The target is RNA polymerase subunit sigma-24 from Actinomycetes, possibly just one domain of it.

Target sequence: MAREDFAEVLARAQAGDEAAFSRLWIDLNPRLVRYLRMEPGRQAEDLAAETWVSVVKGLKRFRGDETAWHAWVFTTARRRALDDARRRARRPQTSGPDALDHLAARPDPRPSDGTDGAAEALRLLSTLPPLQAEVLALRVLAELPVDTVAAMLGRSPGAVRVAAHRGLRTLAARLSREGVTH

Starting binder sequence: MERKITSKELRFVLLLVRNNPFLFKDFKEGIYENPEKFKKMFGLTEEQVKEVLEFIEEVEKEQ

Computed backbone of the complex, before any changes:
Amino acid sequence: MAREDFAEVLARAQAGDEAAFSRLWIDLNPRLVRYLRMEPGRQAEDLAAETWVSVVKGLKRFRGDETAWHAWVFTTARRRALDDARRRARRPQTSGPDALDHLAARPDPRPSDGTDGAAEALRLLSTLPPLQAEVLALRVLAELPVDTVAAMLGRSPGAVRVAAHRGLRTLAARLSREGVTH
Amino acid sequence: MERKITSKELRFVLLLVRNNPFLFKDFKEGIYENPEKFKKMFGLTEEQVKEVLEFIEEVEKEQ
Repeated sequence: MAREDFAEVLARAQAGDEAAFSRLWIDLNPRLVRYLRMEPGRQAEDLAAETWVSVVKGLKRFRGDETAWHAWVFTTARRRALDDARRRARRPQTSGPDALDHLAARPDPRPSDGTDGAAEALRLLSTLPPLQAEVLALRVLAELPVDTVAAMLGRSPGAVRVAAHRGLRTLAARLSREGVTH
Repeated sequence: MERKITSKELRFVLLLVRNNPFLFKDFKEGIYENPEKFKKMFGLTEEQVKEVLEFIEEVEKEQ
């Protein structure tokens, strides 16, 4: 979306134009859902819907360019994902048997063109150390600039680059051991 | 300093970077801005640094 288009679309959405809001939604929702699939225990579409409800409530007060708009949506989503994780951590229970999750979460065995490595990489993101996983999710899945991710996480841009590069290297090492791309 | 990257690991890094424009931009900017820090971060040999630079040039030609 061009910058001039964004400012006009945003202003119309803020004024209550539903078609303008739909354009903003169409631009981000696929990335938002993809990002939220890393959240265990919740359907990504449900978290995305909750995020959009929060965003709509604050839309009239939002100010900024398209980069700030993306950052705000993903900050809202991250907060909801963290709140959900905190609620799960307070509960003194183990998850249901991994067998059910294993059946539902087993990698798709169907061959696909050059996307098998990318799909497996996404699954493996959840296995990385938390900072590395979060940085790669925001950089790769949410497609946010380094400075934006740094601000969101309260880190320097250098620390974000280091975490991204370390995460990328760890992910590549795991993919090479699993033989995903022969 | 990180351990030395294997050739197989580097190949997977380049595959992931090729398929994501935001990773590619970050990767390119990283090596151009501070090649010695980049080399140490990934554990690259001098030969592998040349391989990365050739990769970047190749990807940019495709665009």

All structures and binding outcomes here are computed predictions, and none comes from an assay.

## Candidate 1

How do the binder mutations K8→E and F22→L affect the starting sequence?

Result: Predicted binding is stronger. In the first helix, E8 keeps the lysine's contact with target S176 and adds a hydrogen bond, as a carboxylate readily does with a hydroxyl. In the second helix, L22 lies against target E143, as the phenylalanine did. The new bond may help, but neither mutation is tested alone. Both enter the parent sequence, the best design so far.

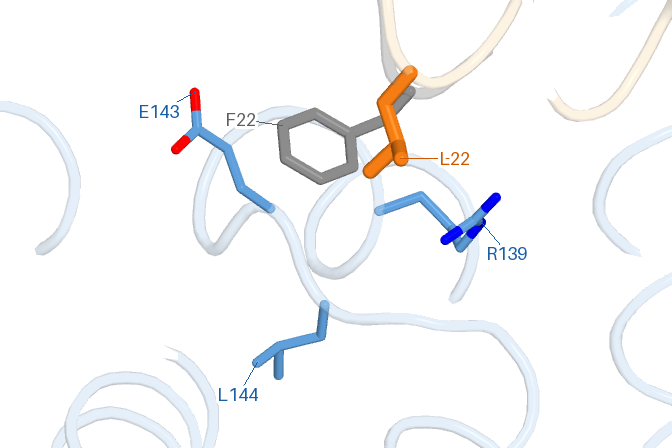
F22→L near target R139, E143 and L144, with the old side chain gray, the new one orange and target residues blue. These views use one predicted model apiece and draw its polar contacts as dashes; the text goes by what most predictions agree on, which may be fewer bonds.

## Candidate 2

What follows from M41→A, in the binder's third helix?

Result: The candidate ranks far lower, with no reliable bound structure. Methionine rests against target V162 and H165. Alanine's single methyl group is probably too short to cover that surface.

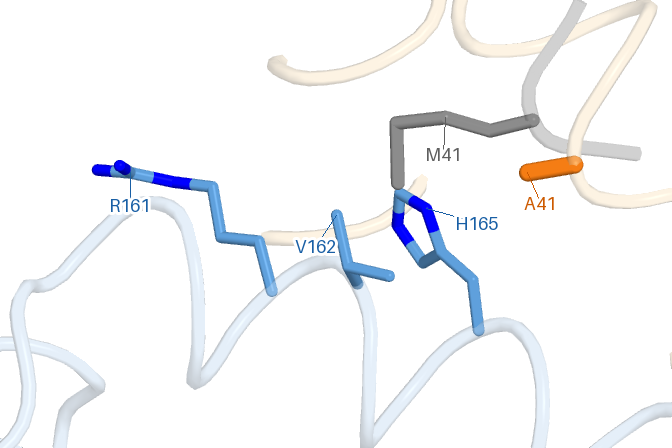
M41→A beside target R161, V162 and H165.

## Candidate 3

How does the combination of R3→L, K4→R, L16→I and F42→H compare with the parent sequence?

Result: It is far inferior by the score, and its placement is uncertain. In the parent, binder L16 meets target L168, L171 and L175, and F42 meets H165 and R169. The backbone of R3 hydrogen-bonds to R169, which K4 only grazes. Earlier branching at 16 or greater polarity at 42 could disturb the packing, but the four effects cannot be separated.

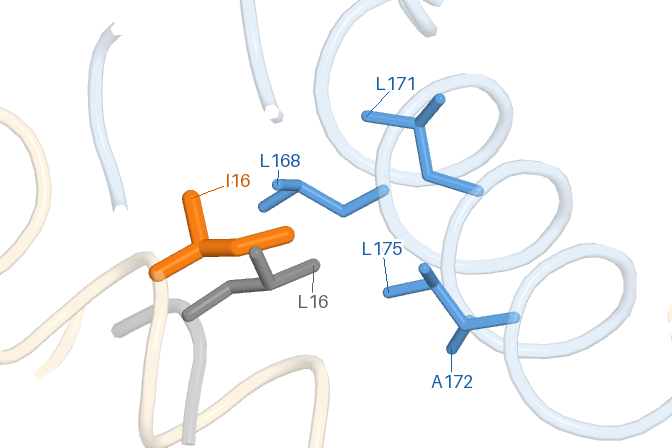
L16→I among target L168, L171, A172 and L175.

## Candidate 4

What does E9→L do in the binder's first helix?

Result: Predicted binding is much weaker, and no dependable complex emerges. E9 lies against target A173, a nonpolar neighbor that might seem to suit leucine. That contact does not explain the loss.

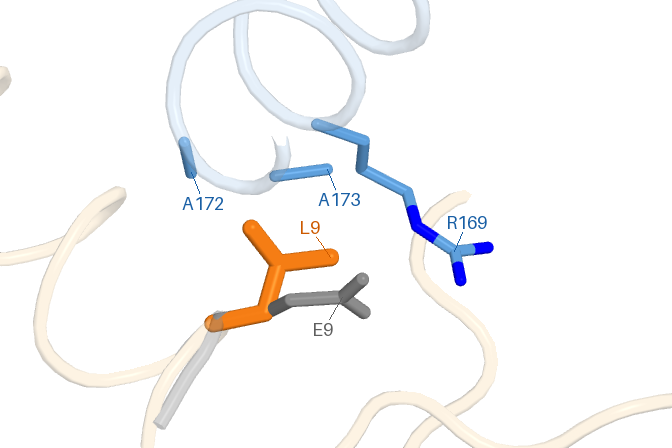
E9→L overlaid on the parent's pose, near target R169, A172 and A173.

## Candidate 5

Where does a binder with E2→M and L16→R rank?

Result: It ranks far below the parent sequence and has no trustworthy docking position. E2 has no persistent target contact in the parent, whereas L16 sits among three target leucines. Placing a charge in that nonpolar patch is the likelier cause, though it is not isolated.

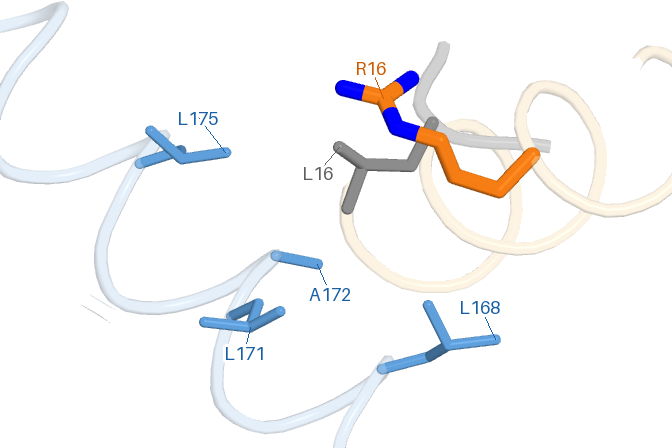
L16→R facing target L168, L171, A172 and L175.

## Candidate 6

How does the binder respond to I5→K, in its opening loop?

Result: Predicted binding weakens sharply, leaving the bound arrangement unresolved. I5 only brushes target R169. Lysine might repel that arginine or remove nonpolar support for the loop, but so slight a contact cannot settle the reason.

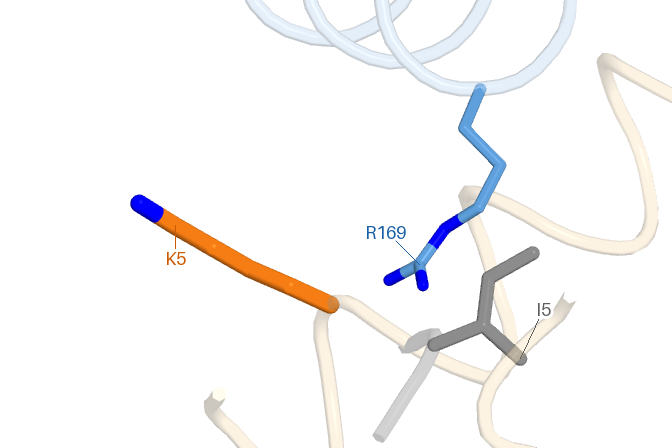
I5→K overlaid on the parent's pose, near target R169.

## Candidate 7

What happens when E2→M, F12→L, L22→I and D26→E are combined?

Result: By the score, this candidate is far inferior, and it yields no credible complex. In the parent, binder F12 covers target A172, L175 and S176, L22 touches E143, and D26 forms a salt bridge with R139, while E2 has no regular partner. The last three mutations preserve general chemistry but alter shape or reach, which may matter in a close fit. None can be blamed individually.

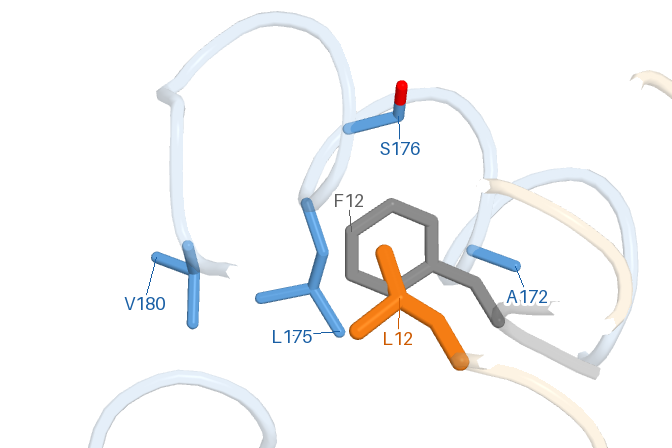
F12→L beside target A172, L175, S176 and V180.

## Candidate 8

What is the effect of G43→P, in the loop after the binder's third helix?

Result: The candidate ranks lower. Both glycine and proline make only glancing contact with target R169, so the contacts offer no explanation. Proline's ring may restrict a turn that relies on glycine's flexibility.

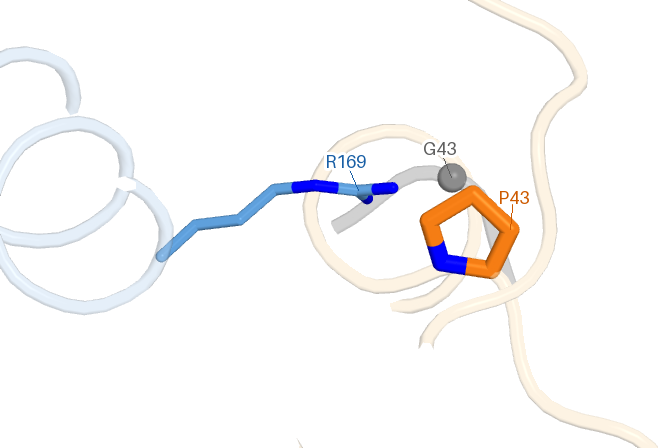
G43→P near target R169.

## Candidate 9

How does E8→P fare in the binder's first helix?

Result: Much weaker binding is predicted, with no settled position on the target. E8 touches target S176 and hydrogen-bonds to it. Proline lacks both the carboxylate and a backbone NH, so it probably forfeits that bond and may also distort the helix.

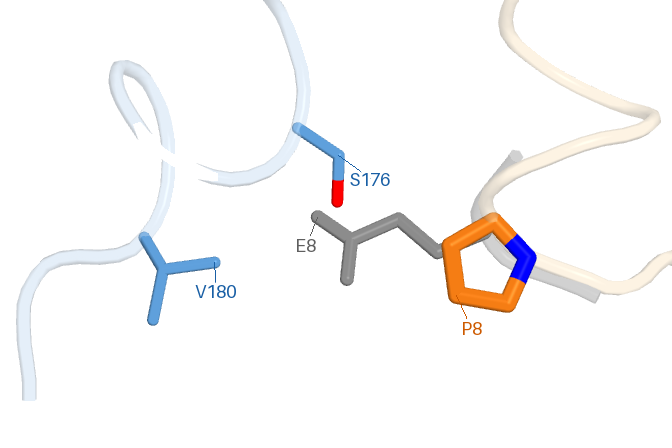
E8→P overlaid on the parent's pose, near target S176 and V180.

## Candidate 10

What do E9→Y and V13→A do together?

Result: The ranking falls steeply, and the complex cannot be modelled reliably. In the parent, binder E9 rests on target A173, while V13 lightly touches L168, R169 and A172. Tyrosine may crowd the target helix, and alanine may leave a gap. The earlier loss with leucine at 9 suggests that replacing the glutamate could be enough.

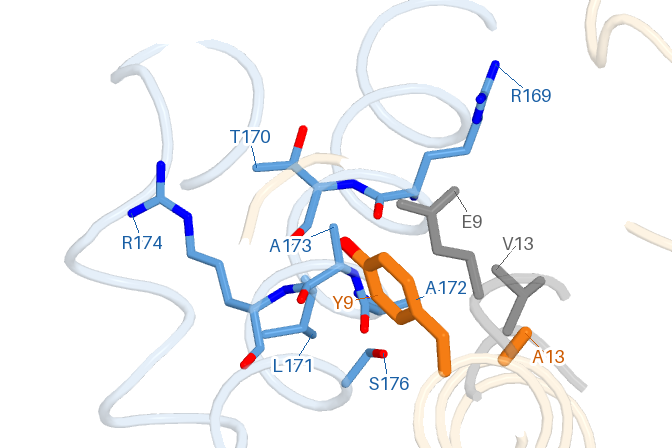
E9→Y and V13→A overlaid on the parent's pose, along the target stretch that includes R169, A172 and A173.

## Candidate 11

How does the pair L16→K and M41→F compare with the parent sequence?

Result: It is far inferior by the score, with no convincing bound structure. Lysine brings a charge to the position facing target L168, L171 and L175. Phenylalanine puts a rigid ring where flexible methionine meets V162 and H165. Either could be responsible.

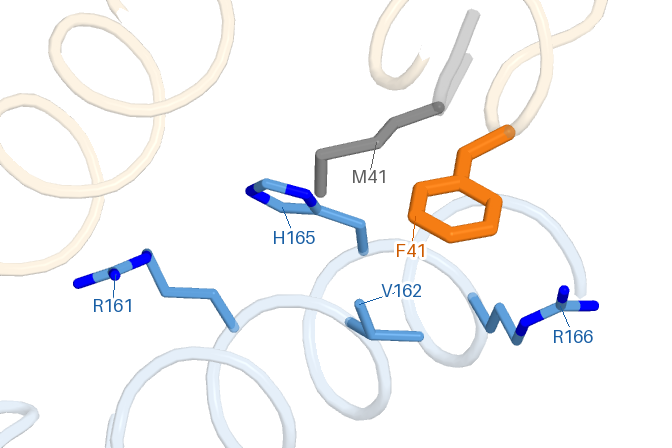
M41→F beside target R161, V162, H165 and R166.

## Candidate 12

What comes of E2→A, L16→D, L23→Q and M41→Q?

Result: Predicted binding is far weaker, and the binder's location is uncertain. Apart from E2, which has no lasting contact, each replaced residue provides nonpolar packing: L16 with the target leucines, L23 with V140, and M41 with V162 and H165. Making all three polar plausibly removes much of the drive to bury these surfaces.

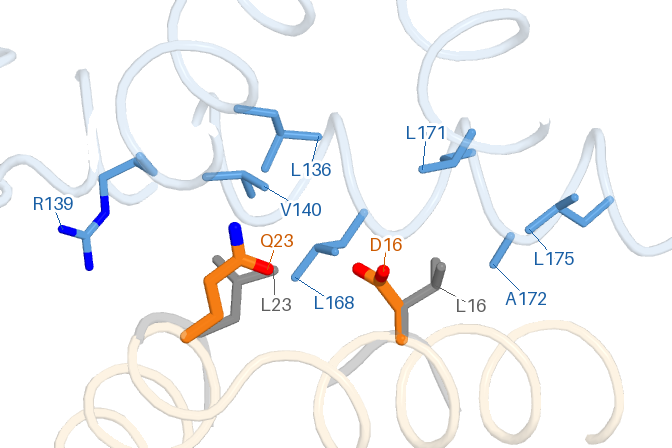
L16→D and L23→Q overlaid on the parent's pose, near target L136, V140, L168, L171 and L175.

## Candidate 13

What does E2→T do near the binder's amino terminus?

Result: The candidate ranks higher. Where glutamate has no stable partner in the parent, threonine grazes target R169. Elsewhere, binder L15 gains a contact with target H182. A small shift in the fit may be involved, though these contacts do not clearly explain the gain. T2 joins the parent sequence.

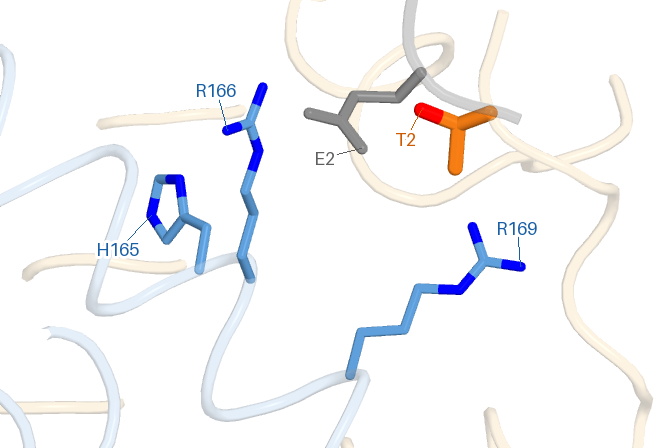
E2→T near target H165, R166 and R169.

## Candidate 14

How does a binder carrying L15→T, N19→T, N20→G and M41→R fare?

Result: It ranks far lower, without a reliable docking position. In the parent, binder L15 touches target H182, N19 has no consistent contact, N20 skims V140, and M41 lies on H165. Arginine at 41 could be repelled by the target arginines flanking H165, but the other mutations may contribute.

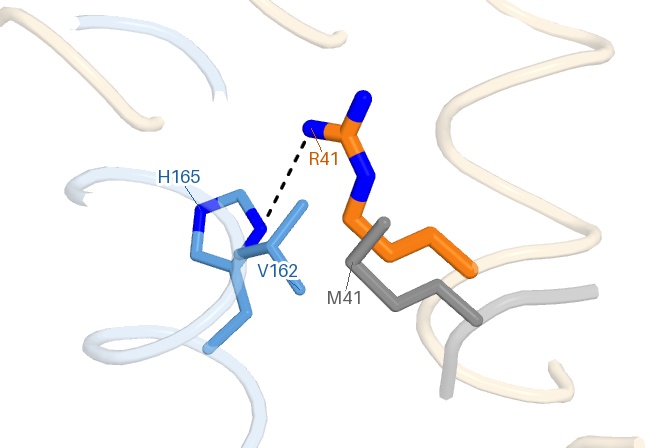
M41→R beside target V162 and H165.

## Candidate 15

What is the outcome of F12→I, L15→S, N20→S and M41→I?

Result: This candidate is superior by the score. Binder I12 keeps target A172, L175 and S176 but loses V180. S15 gives up the H182 contact, and S20 skims V140 as asparagine did. Where M41 meets only H165 in the parent, I41 reaches V162, H165 and R166, and its backbone hydrogen-bonds to R169. Binder F38 also gains contact with H165.

A compact, branched side chain at 41 may seat the third helix better, although no mutation can take sole credit. All four enter the parent sequence.

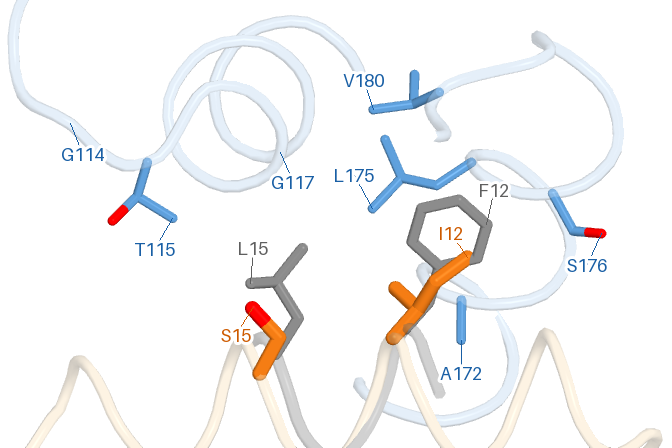
F12→I and L15→S, with nearby target residues including A172, L175, S176 and V180.

## Candidate 16

What happens with K4→H and D26→W?

Result: Predicted binding is much weaker, and no dependable structure results. Binder K4 hardly reaches target R169, but D26 makes a salt bridge with R139 and a backbone hydrogen bond with H165. Bulky, uncharged tryptophan cannot supply that salt bridge, making it the likelier cause.

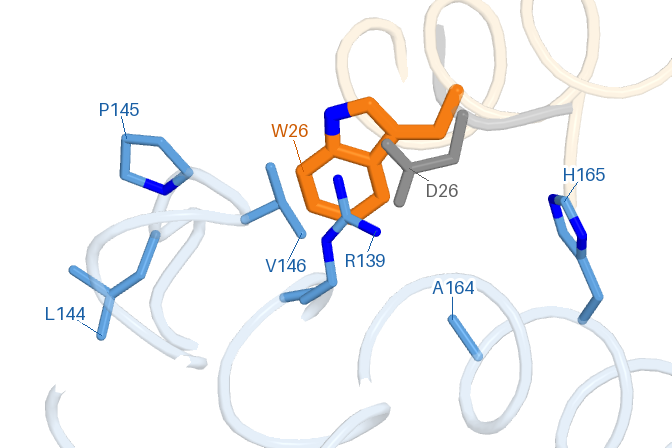
D26→W near target R139, L144, V146 and H165.

## Candidate 17

How does S7→Q, in the binder's first helix, affect the ranking?

Result: The ranking is essentially unchanged. Neither serine nor glutamine keeps in contact with the target, so exchanging these polar side chains probably leaves the interface alone. The parent sequence retains S7.

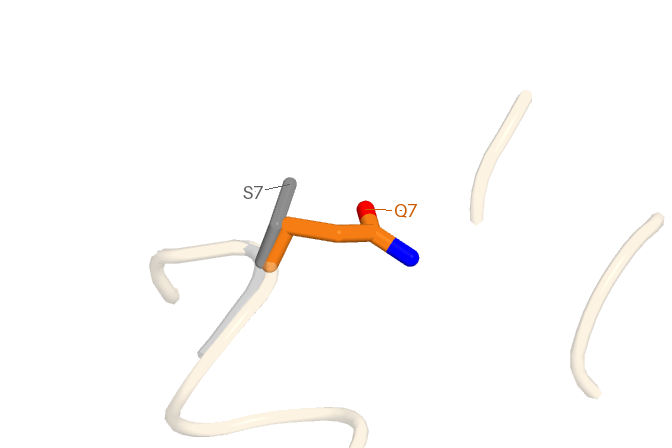
S7→Q, with no target residue close enough to be drawn.

## Candidate 18

Where do R3→H, E8→D, L22→F and G43→K place the binder?

Result: It ranks below the parent sequence. Binder H3 loses the backbone hydrogen bond to target R169, though it also removes a nearby like charge. K43 brings a new positive charge against that arginine, and I41 loses its backbone bond to it. The shorter D8 only grazes S176.

F22 keeps leucine's contacts with target R139, E143 and L144 and adds P145, while binder F42 gains L168. The losses around R169 may outweigh this extra packing, but the mutations are not tested separately.

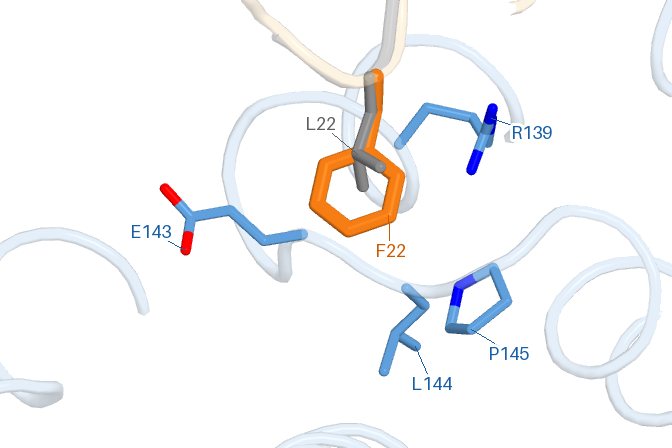
L22→F beside target R139, E143, L144 and P145.

## The resulting design

Candidate 15 is the best overall. It carries E2→T, K8→E, F12→I, L15→S, N20→S, F22→L and M41→I, ranks far above the starting sequence, and has a confidently predicted interface.

Final binder sequence: MTRKITSEELRIVLSLVRNSPLLFKDFKEGIYENPEKFKKIFGLTEEQVKEVLEFIEEVEKEQ

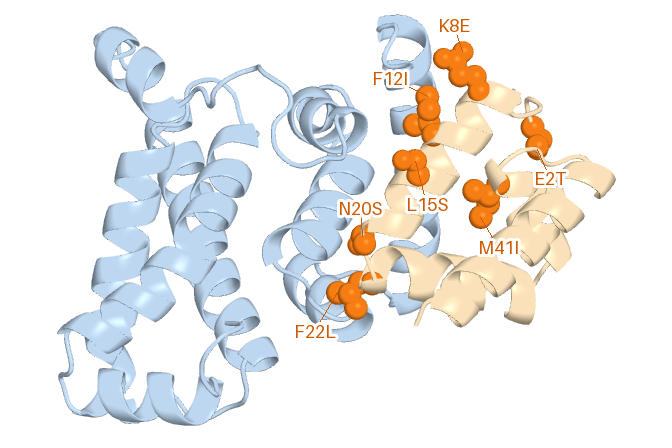
The whole final complex, with the target pale blue, the binder pale orange and side chains that differ from the start shown as orange spheres.

## What the target asks of a binder

The predictions favor nonpolar side chains at three sites. Binder I12 and L16 cover the target helix around L168, L171, A172 and L175. L22 lies against target R139, E143 and L144, with L23 on L136 and V140. F38, I41 and F42 gather around target H165, with I41 also reaching V162 and R166.

Acidic residues complete the modelled interface. Binder D26 and E29 pair with target R139 and R161, respectively, while E8 lies against S176 and E9 against A172 and A173. Target R169 hydrogen-bonds to the backbone of binder R3, I41 and F42, so the shape of those segments probably matters too.

Single mutations argue against alanine at 41, leucine at 9, lysine at 5 and proline at 8 or 43. Less directly, the combined mutations suggest avoiding charge at 16, polar side chains at 23 or 41, replacement of D26, and added positive charge beside target R169.